Designing a minibinder for a VapC family toxin

The target is a type II toxin-antitoxin system VapC family toxin from Candidatus Woesearchaeota.

Target sequence: MRYFFDTYALVEIAEGSLSYEKYLESDAVTLKDNLAELYYFLLKKYDDKTADFFLDKFSKIAVELPITFIAKAMIFKHNHTKTRFSYIDCLGYIYSLENKRIFLTGDRAFEGMENVELVR

Starting binder, the first reference: SEEELEKKLENMSYEELKELYLKILSIGEKADKEDDDKLKNLKSFTRPFRLIHEYMEKKKKEEKK

Predicted starting complex, target first:
């Protein structure tokens, strides 16, 4: 299975969540933007050495967002203002759709949406 | 076993836990250079990491009052 790890998934994996362990053997990618959010979370909750470690580990699956996807992602955000998706959520979700990857998250705001695997 | 690891962590001081944590970070950094599978080995580090940090917080509360 081919996945996209959103920030929620990255955090759960870093914190040793059992429900996310099976996805570590998957073909997964994430955006550098998601890694920035992960780093800041780890810096606040733990320390810079922990944040550095996981940034290094997840950098191996980091991909660039093609410029052509920006408009689609922002149109998506514009059409879903009530859910208050972040810019990064929208970028990752649209990247996932365009690259035929399942958007892996535990954020209930995505519940019922196309191409989402919701794991808590 | 995880039970055996928890018993060991429970008996360690804050400084010993911190040294173990740094040792595991070093092992994890080295393992990446030798493995082509991007995230395959990550789970072997995340479970110990979480446990070590939980016990570090417990020891910090017990020793720093």
């Amino acid at each position: 299975m081919r996945y996209f790890f959103d920030t929620y998934a990255l955090v759960e994996i870093a914190e040793g969540s059992l429900s996310y362990e099976k996805y570590l053997e998957s073909d997964a990618v994430t955006l550098k933007d998601n890694l920035a959010e992960l780093y800041y979370f780890l810096l606040k909750k733990y320390d810079d050495k922990t944040a550095d470690f996981f940034l290094d580990k997840f950098s191996k699956i980091a991909v660039e967002l093609p410029i052509t996807f920006i408009a689609k992602a922002m149109i998506f955000k514009h059409n879903h203002t009530k859910t208050r998706f972040s810019y990064i959520d929208c970028l990752g979700y649209i990247y996932s759709l365009e690259n035929k990857r399942i958007f892996l998250t535990g954020d209930r705001a995505f519940e019922g949406m196309e191409n989402v695997e919701l794991v808590r | 076993s995880e039970e055996e690891l928890e018993k060991k962590l429970e008996n360690m001081s804050y400084e010993e836990l911190k040294e173990l944590y740094l040792k595991i970070l070093s092992i994890g950094e080295k393992a990446d250079k030798e493995d082509d599978d991007k995230l395959k080995n990550l789970k072997s580090f995340t479970r110990p990491f979480r446990l070590i940090h939980e016990y570090m917080e417990k020891k910090k509360k017990e020793e720093k009052k």

All structures and effects on binding described here are computed predictions, not measurements.

Design 1. In binder helix 3, L42 packs against target L24, K57 and F58, and F45 against target F53. Does the L42M/F45L variant show enhanced affinity over the reference? Prediction: no, diminished. No reliable pose emerges. Flexible methionine or the loss of a ring may weaken the packing, but their effects cannot be separated.

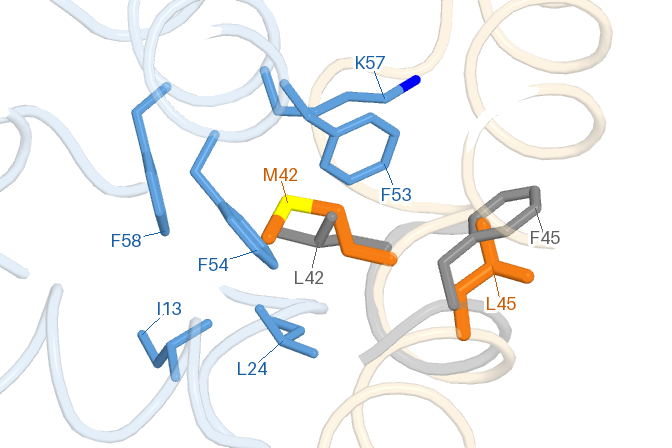
L42M and F45L near target L24, F53, K57 and F58, with old side chains gray, new ones orange and target residues blue. Dashes in these pictures mark polar contacts in a single prediction; the text counts only contacts that most of the models share.

Design 2. Binder loop residue K38 touches target K60 and I61, while F49 in helix 3 touches target F54. Would K38H with F49P tighten or loosen the grip? Prediction: loosen it. The binder's placement becomes uncertain. Proline lacks the backbone NH a helix needs and is a plausible cause, though K38H may contribute.

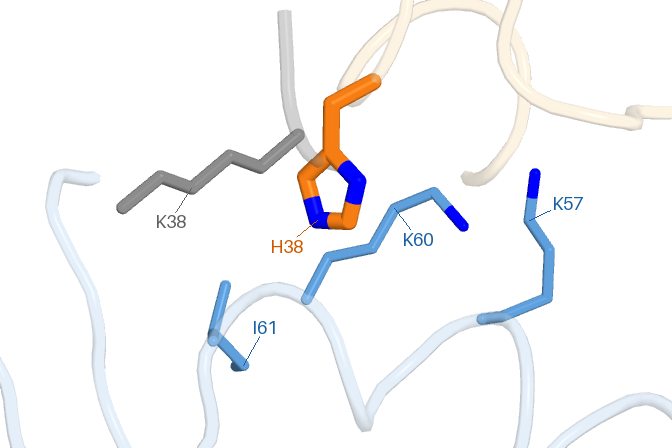
K38H beside target K57, K60 and I61.

Design 3. Next to binder K38, L39 in helix 3 rests on target L24, F58 and I61. Would K38M with L39Q compromise the binder's hold? Prediction: yes, probably. No dependable pose is found. Polar glutamine may suit that hydrophobic patch poorly, although the pair also removes a charge.

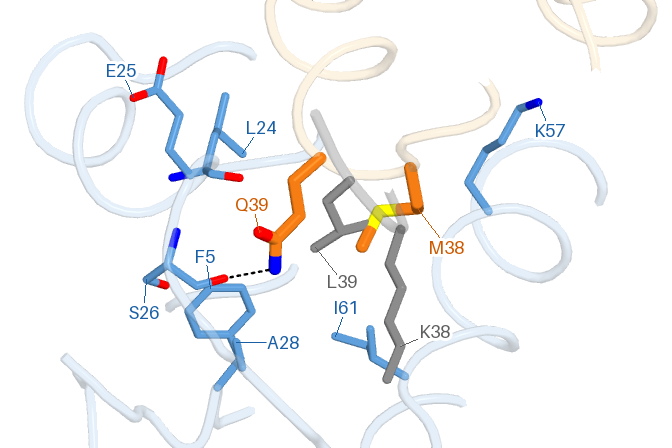
L39Q and K38M near target L24, E25, K57 and I61.

Design 4. Binder K43 in helix 3 touches target L24 and forms a salt bridge with E25, while binder F49 contacts target F54. Is the K43F/F49H variant a stronger binder? Prediction: yes, stronger. F43 gives up the salt bridge but spreads across target I13, G16, S17, E21 and L24, and H49 meets target Y46 and T50. Binder R47 and H53 gain hydrogen bonds to the target backbone. Broader packing may explain the gain, and both mutations enter the reference.

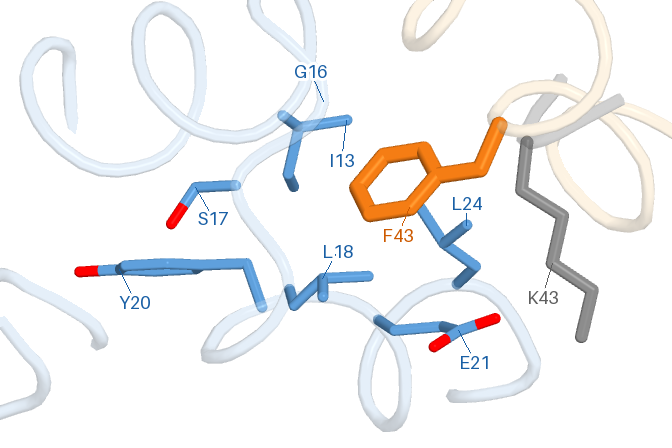
K43F among target I13, G16, S17, E21 and L24.

Design 5. Binder H53 in helix 3 packs against target K45 and Y46 and hydrogen-bonds to the K45 backbone. Does H53W enhance affinity? Prediction: no, it diminishes it. Tryptophan touches target Y46 and D47, the K45 contacts disappear, and interactions shift elsewhere. The larger ring may fit this site less well.

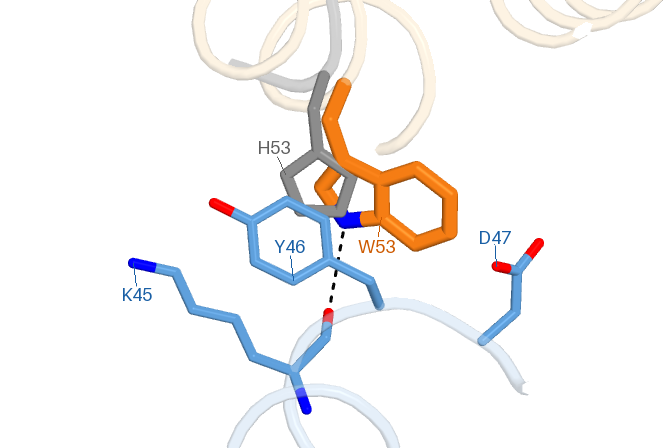
H53W beside target K45, Y46 and D47.

Design 6. Binder T46, midway along helix 3, lies against target A14 and F54. Would T46F tighten or loosen the grip? Prediction: loosen it greatly. The model cannot place the binder reliably. This version of the interface may be unable to accommodate the added bulk.

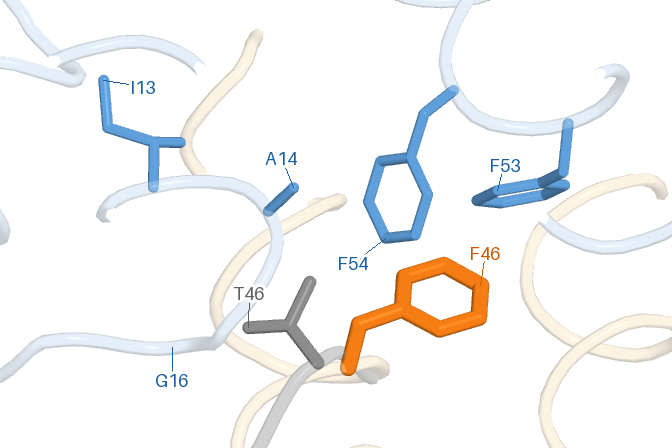
T46F near target A14, F53 and F54.

Design 7. Binder H53 still contacts target K45 and Y46. Would H53R compromise the hold? Prediction: yes, severely. No convincing pose remains. A long, positively charged side chain may be a poor substitute for a compact ring beside the target's lysine.

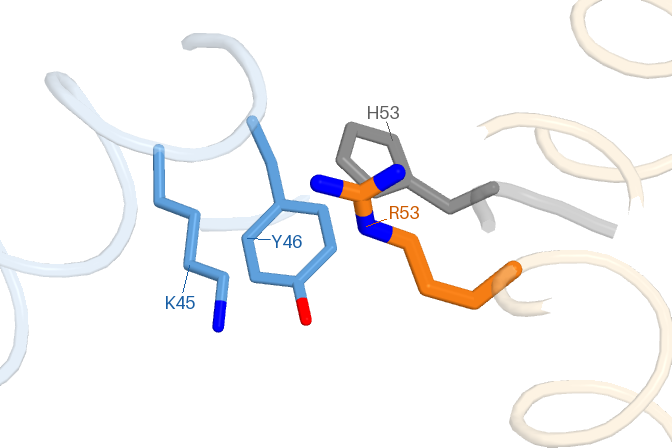
H53R beside target K45 and Y46.

Design 8. Binder G28 in helix 2 only grazes target F53. Is the G28A variant a stronger binder? Prediction: yes, much stronger. The added methyl group packs against F53. It probably fills a small gap, and alanine also favors a helix more than glycine does. A28 joins the reference.

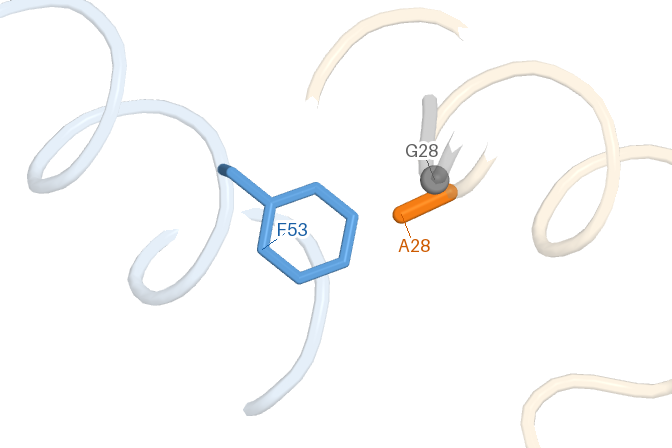
G28A beside target F53.

Design 9. Binder T46 touches target A14 and F54, and binder H53 touches target K45 and Y46. With A28 present, does T46F with H53W enhance affinity? Prediction: no, it falls sharply. There is no trustworthy pose to inspect. Each mutation was unfavorable alone, and A28 does not appear to rescue the pair.

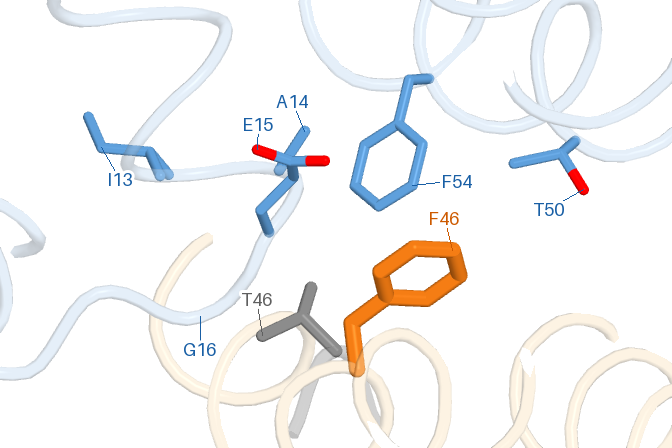
T46F near target A14, T50 and F54.

Design 10. Binder loop residue D37 forms a salt bridge with target K60, and binder T46 sits on target A14 and F54. Would D37G with T46F tighten or loosen the grip? Prediction: tighten it. G37 makes a backbone hydrogen bond to target K57, F46 packs against target A14, F53 and F54, and binder K40 gains a salt bridge to target E25. A more flexible loop may let the ring settle in, although the reference has also gained A28 since T46F was tried alone. Both mutations are carried forward.

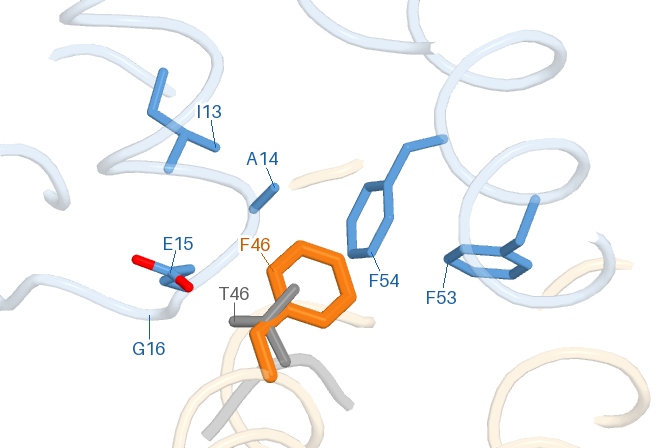
T46F among target A14, F53 and F54.

Design 11. In binder helix 2, L22 has no consistent target contact and E29 packs against target F53. Would L22D with E29N compromise the hold? Prediction: unlikely; it probably stays the same. D22 also makes no lasting contact and N29 still touches F53, which suggests that this contact does not require glutamate. The reference is unchanged.

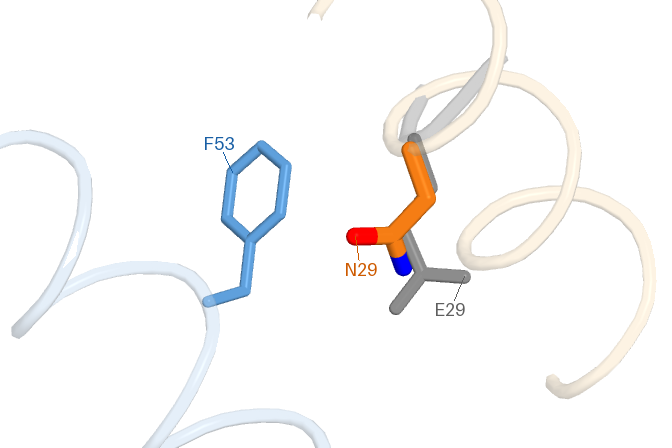
E29N beside target F53.

Design 12. The backbone of binder G37 hydrogen-bonds to target K57, and binder H53 to the backbone of target K45. Is the G37D/H53F variant a stronger binder? Prediction: no, far weaker. The pose becomes uncertain. Aspartate may restrict the loop, and phenylalanine lacks histidine's polar nitrogens, so either could be responsible.

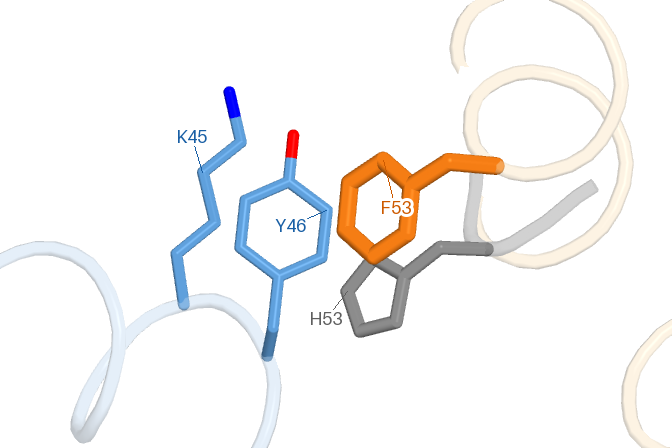
H53F beside target K45 and Y46.

Design 13. Binder H53 retains its contacts with target K45 and Y46. Does H53W enhance affinity now that G37 and F46 are present? Prediction: no, it is greatly diminished. W53 keeps the hydrogen bond to K45 and touches target Y46 and D47, so loss of that bond cannot be the explanation. Binder Y21 loses its hydrogen bond to target D47, and binder F43 leaves target I13. The bulkier ring may be shifting the wider interface.

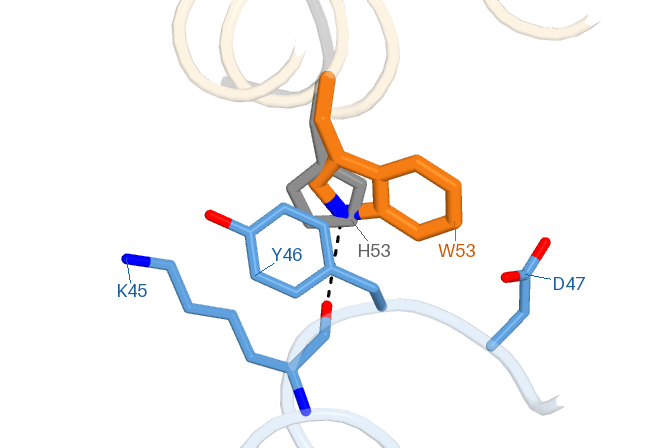
H53W with target K45, Y46 and D47.

Design 14. Binder Y21 in helix 2 hydrogen-bonds to target D47 and T50, while binder F46 contacts target A14, F53 and F54. Would Y21A with F46L tighten or loosen the grip? Prediction: loosen it. A21 makes no stable contact, and L46 keeps A14 and F54 but misses F53. Binder A28 also loses F53. Both the missing hydrogen bonds and the reduced packing could contribute.

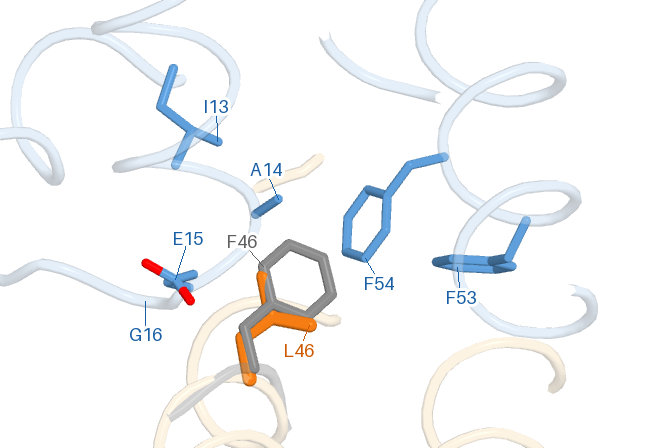
F46L near target A14, F53 and F54.

Design 15. Binder F43 covers target I13, G16, E21 and L24. Would the reversion F43K compromise the hold? Prediction: yes, severely. No reliable pose survives. This single mutation shows that the model depends on F43 in this reference, probably because a broad ring covers the patch better than a slender, charged lysine.

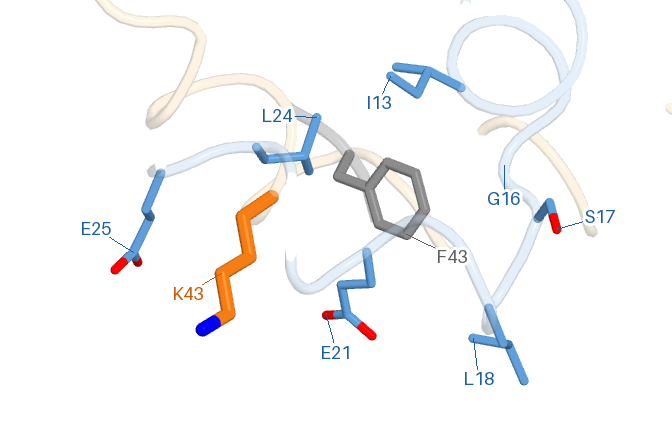
F43K among target I13, G16, E21, L24 and E25.

Design 16. Binder L39 touches target L24 and F58, and binder F46 touches target A14, F53 and F54. Is the L39F/F46Y variant a stronger binder? Prediction: no, much weaker. F39 additionally reaches target K57 and I61, and Y46 keeps the same partners. Target K57 loses binder D32 and G37 but gains binder D35 and K38. These contacts do not explain so large a drop; crowding at 39 or a poorly accommodated hydroxyl at 46 are possibilities.

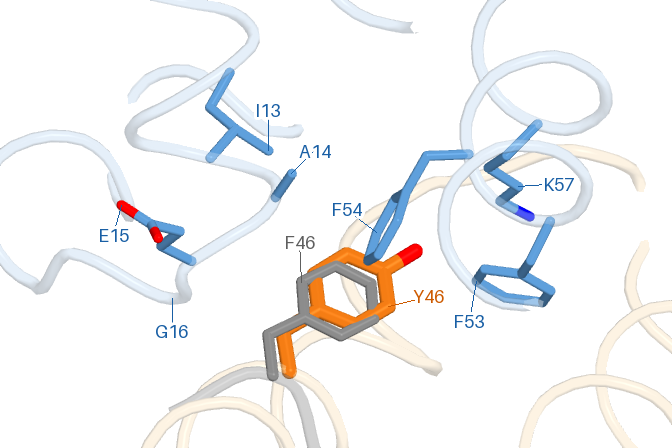
F46Y near target A14, F53, F54 and K57.

The best overall is design 10, which carries G28A, D37G, K43F, T46F and F49H. It has a confidently modelled interface and is predicted to bind far better than the starting binder.

Final sequence: SEEELEKKLENMSYEELKELYLKILSIAEKADKEDDGKLKNLFSFFRPHRLIHEYMEKKKKEEKK

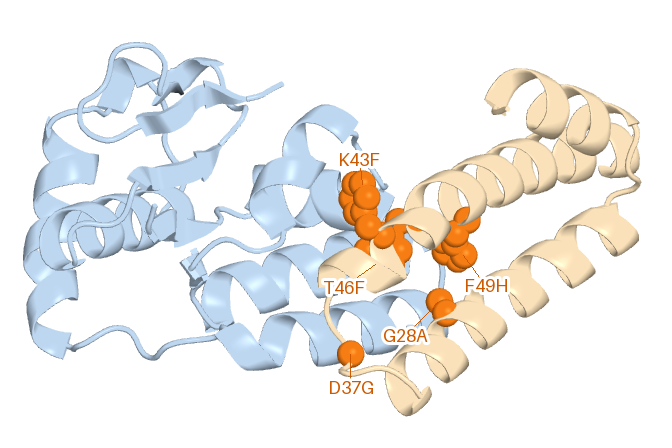
The final complex, with the target pale blue, the binder pale orange and side chains that differ from the start as orange spheres.

For this target, the predictions favor hydrophobic packing from two binder helices, supported by polar contacts. The clearest preferences are phenylalanine at binder 43, over target I13, G16, E21 and L24, alanine at binder 28, against target F53, and histidine at binder 53, beside target K45 and Y46. Phenylalanine at binder 46, against target A14, F53 and F54, is favored only in the setting that includes A28 and the flexible loop residue G37.

Other positions were changed only in pairs, so their roles are less certain. The favored design keeps leucines at binder 39 and 42, facing target L24, F58 and K57, and uses binder Y21 and H49 to hydrogen-bond to target T50. Binder D32 and K40 form salt bridges with target K57 and E25. Binder 22 and 29 appear more tolerant.

The predictions argue against lysine at binder 43 and tryptophan or arginine at 53. More tentatively, they discourage proline within helix 3, glutamine or phenylalanine at 39, and leucine or tyrosine at 46. They favor side chains sized to each site, since extra contacts alone do not ensure better predicted binding.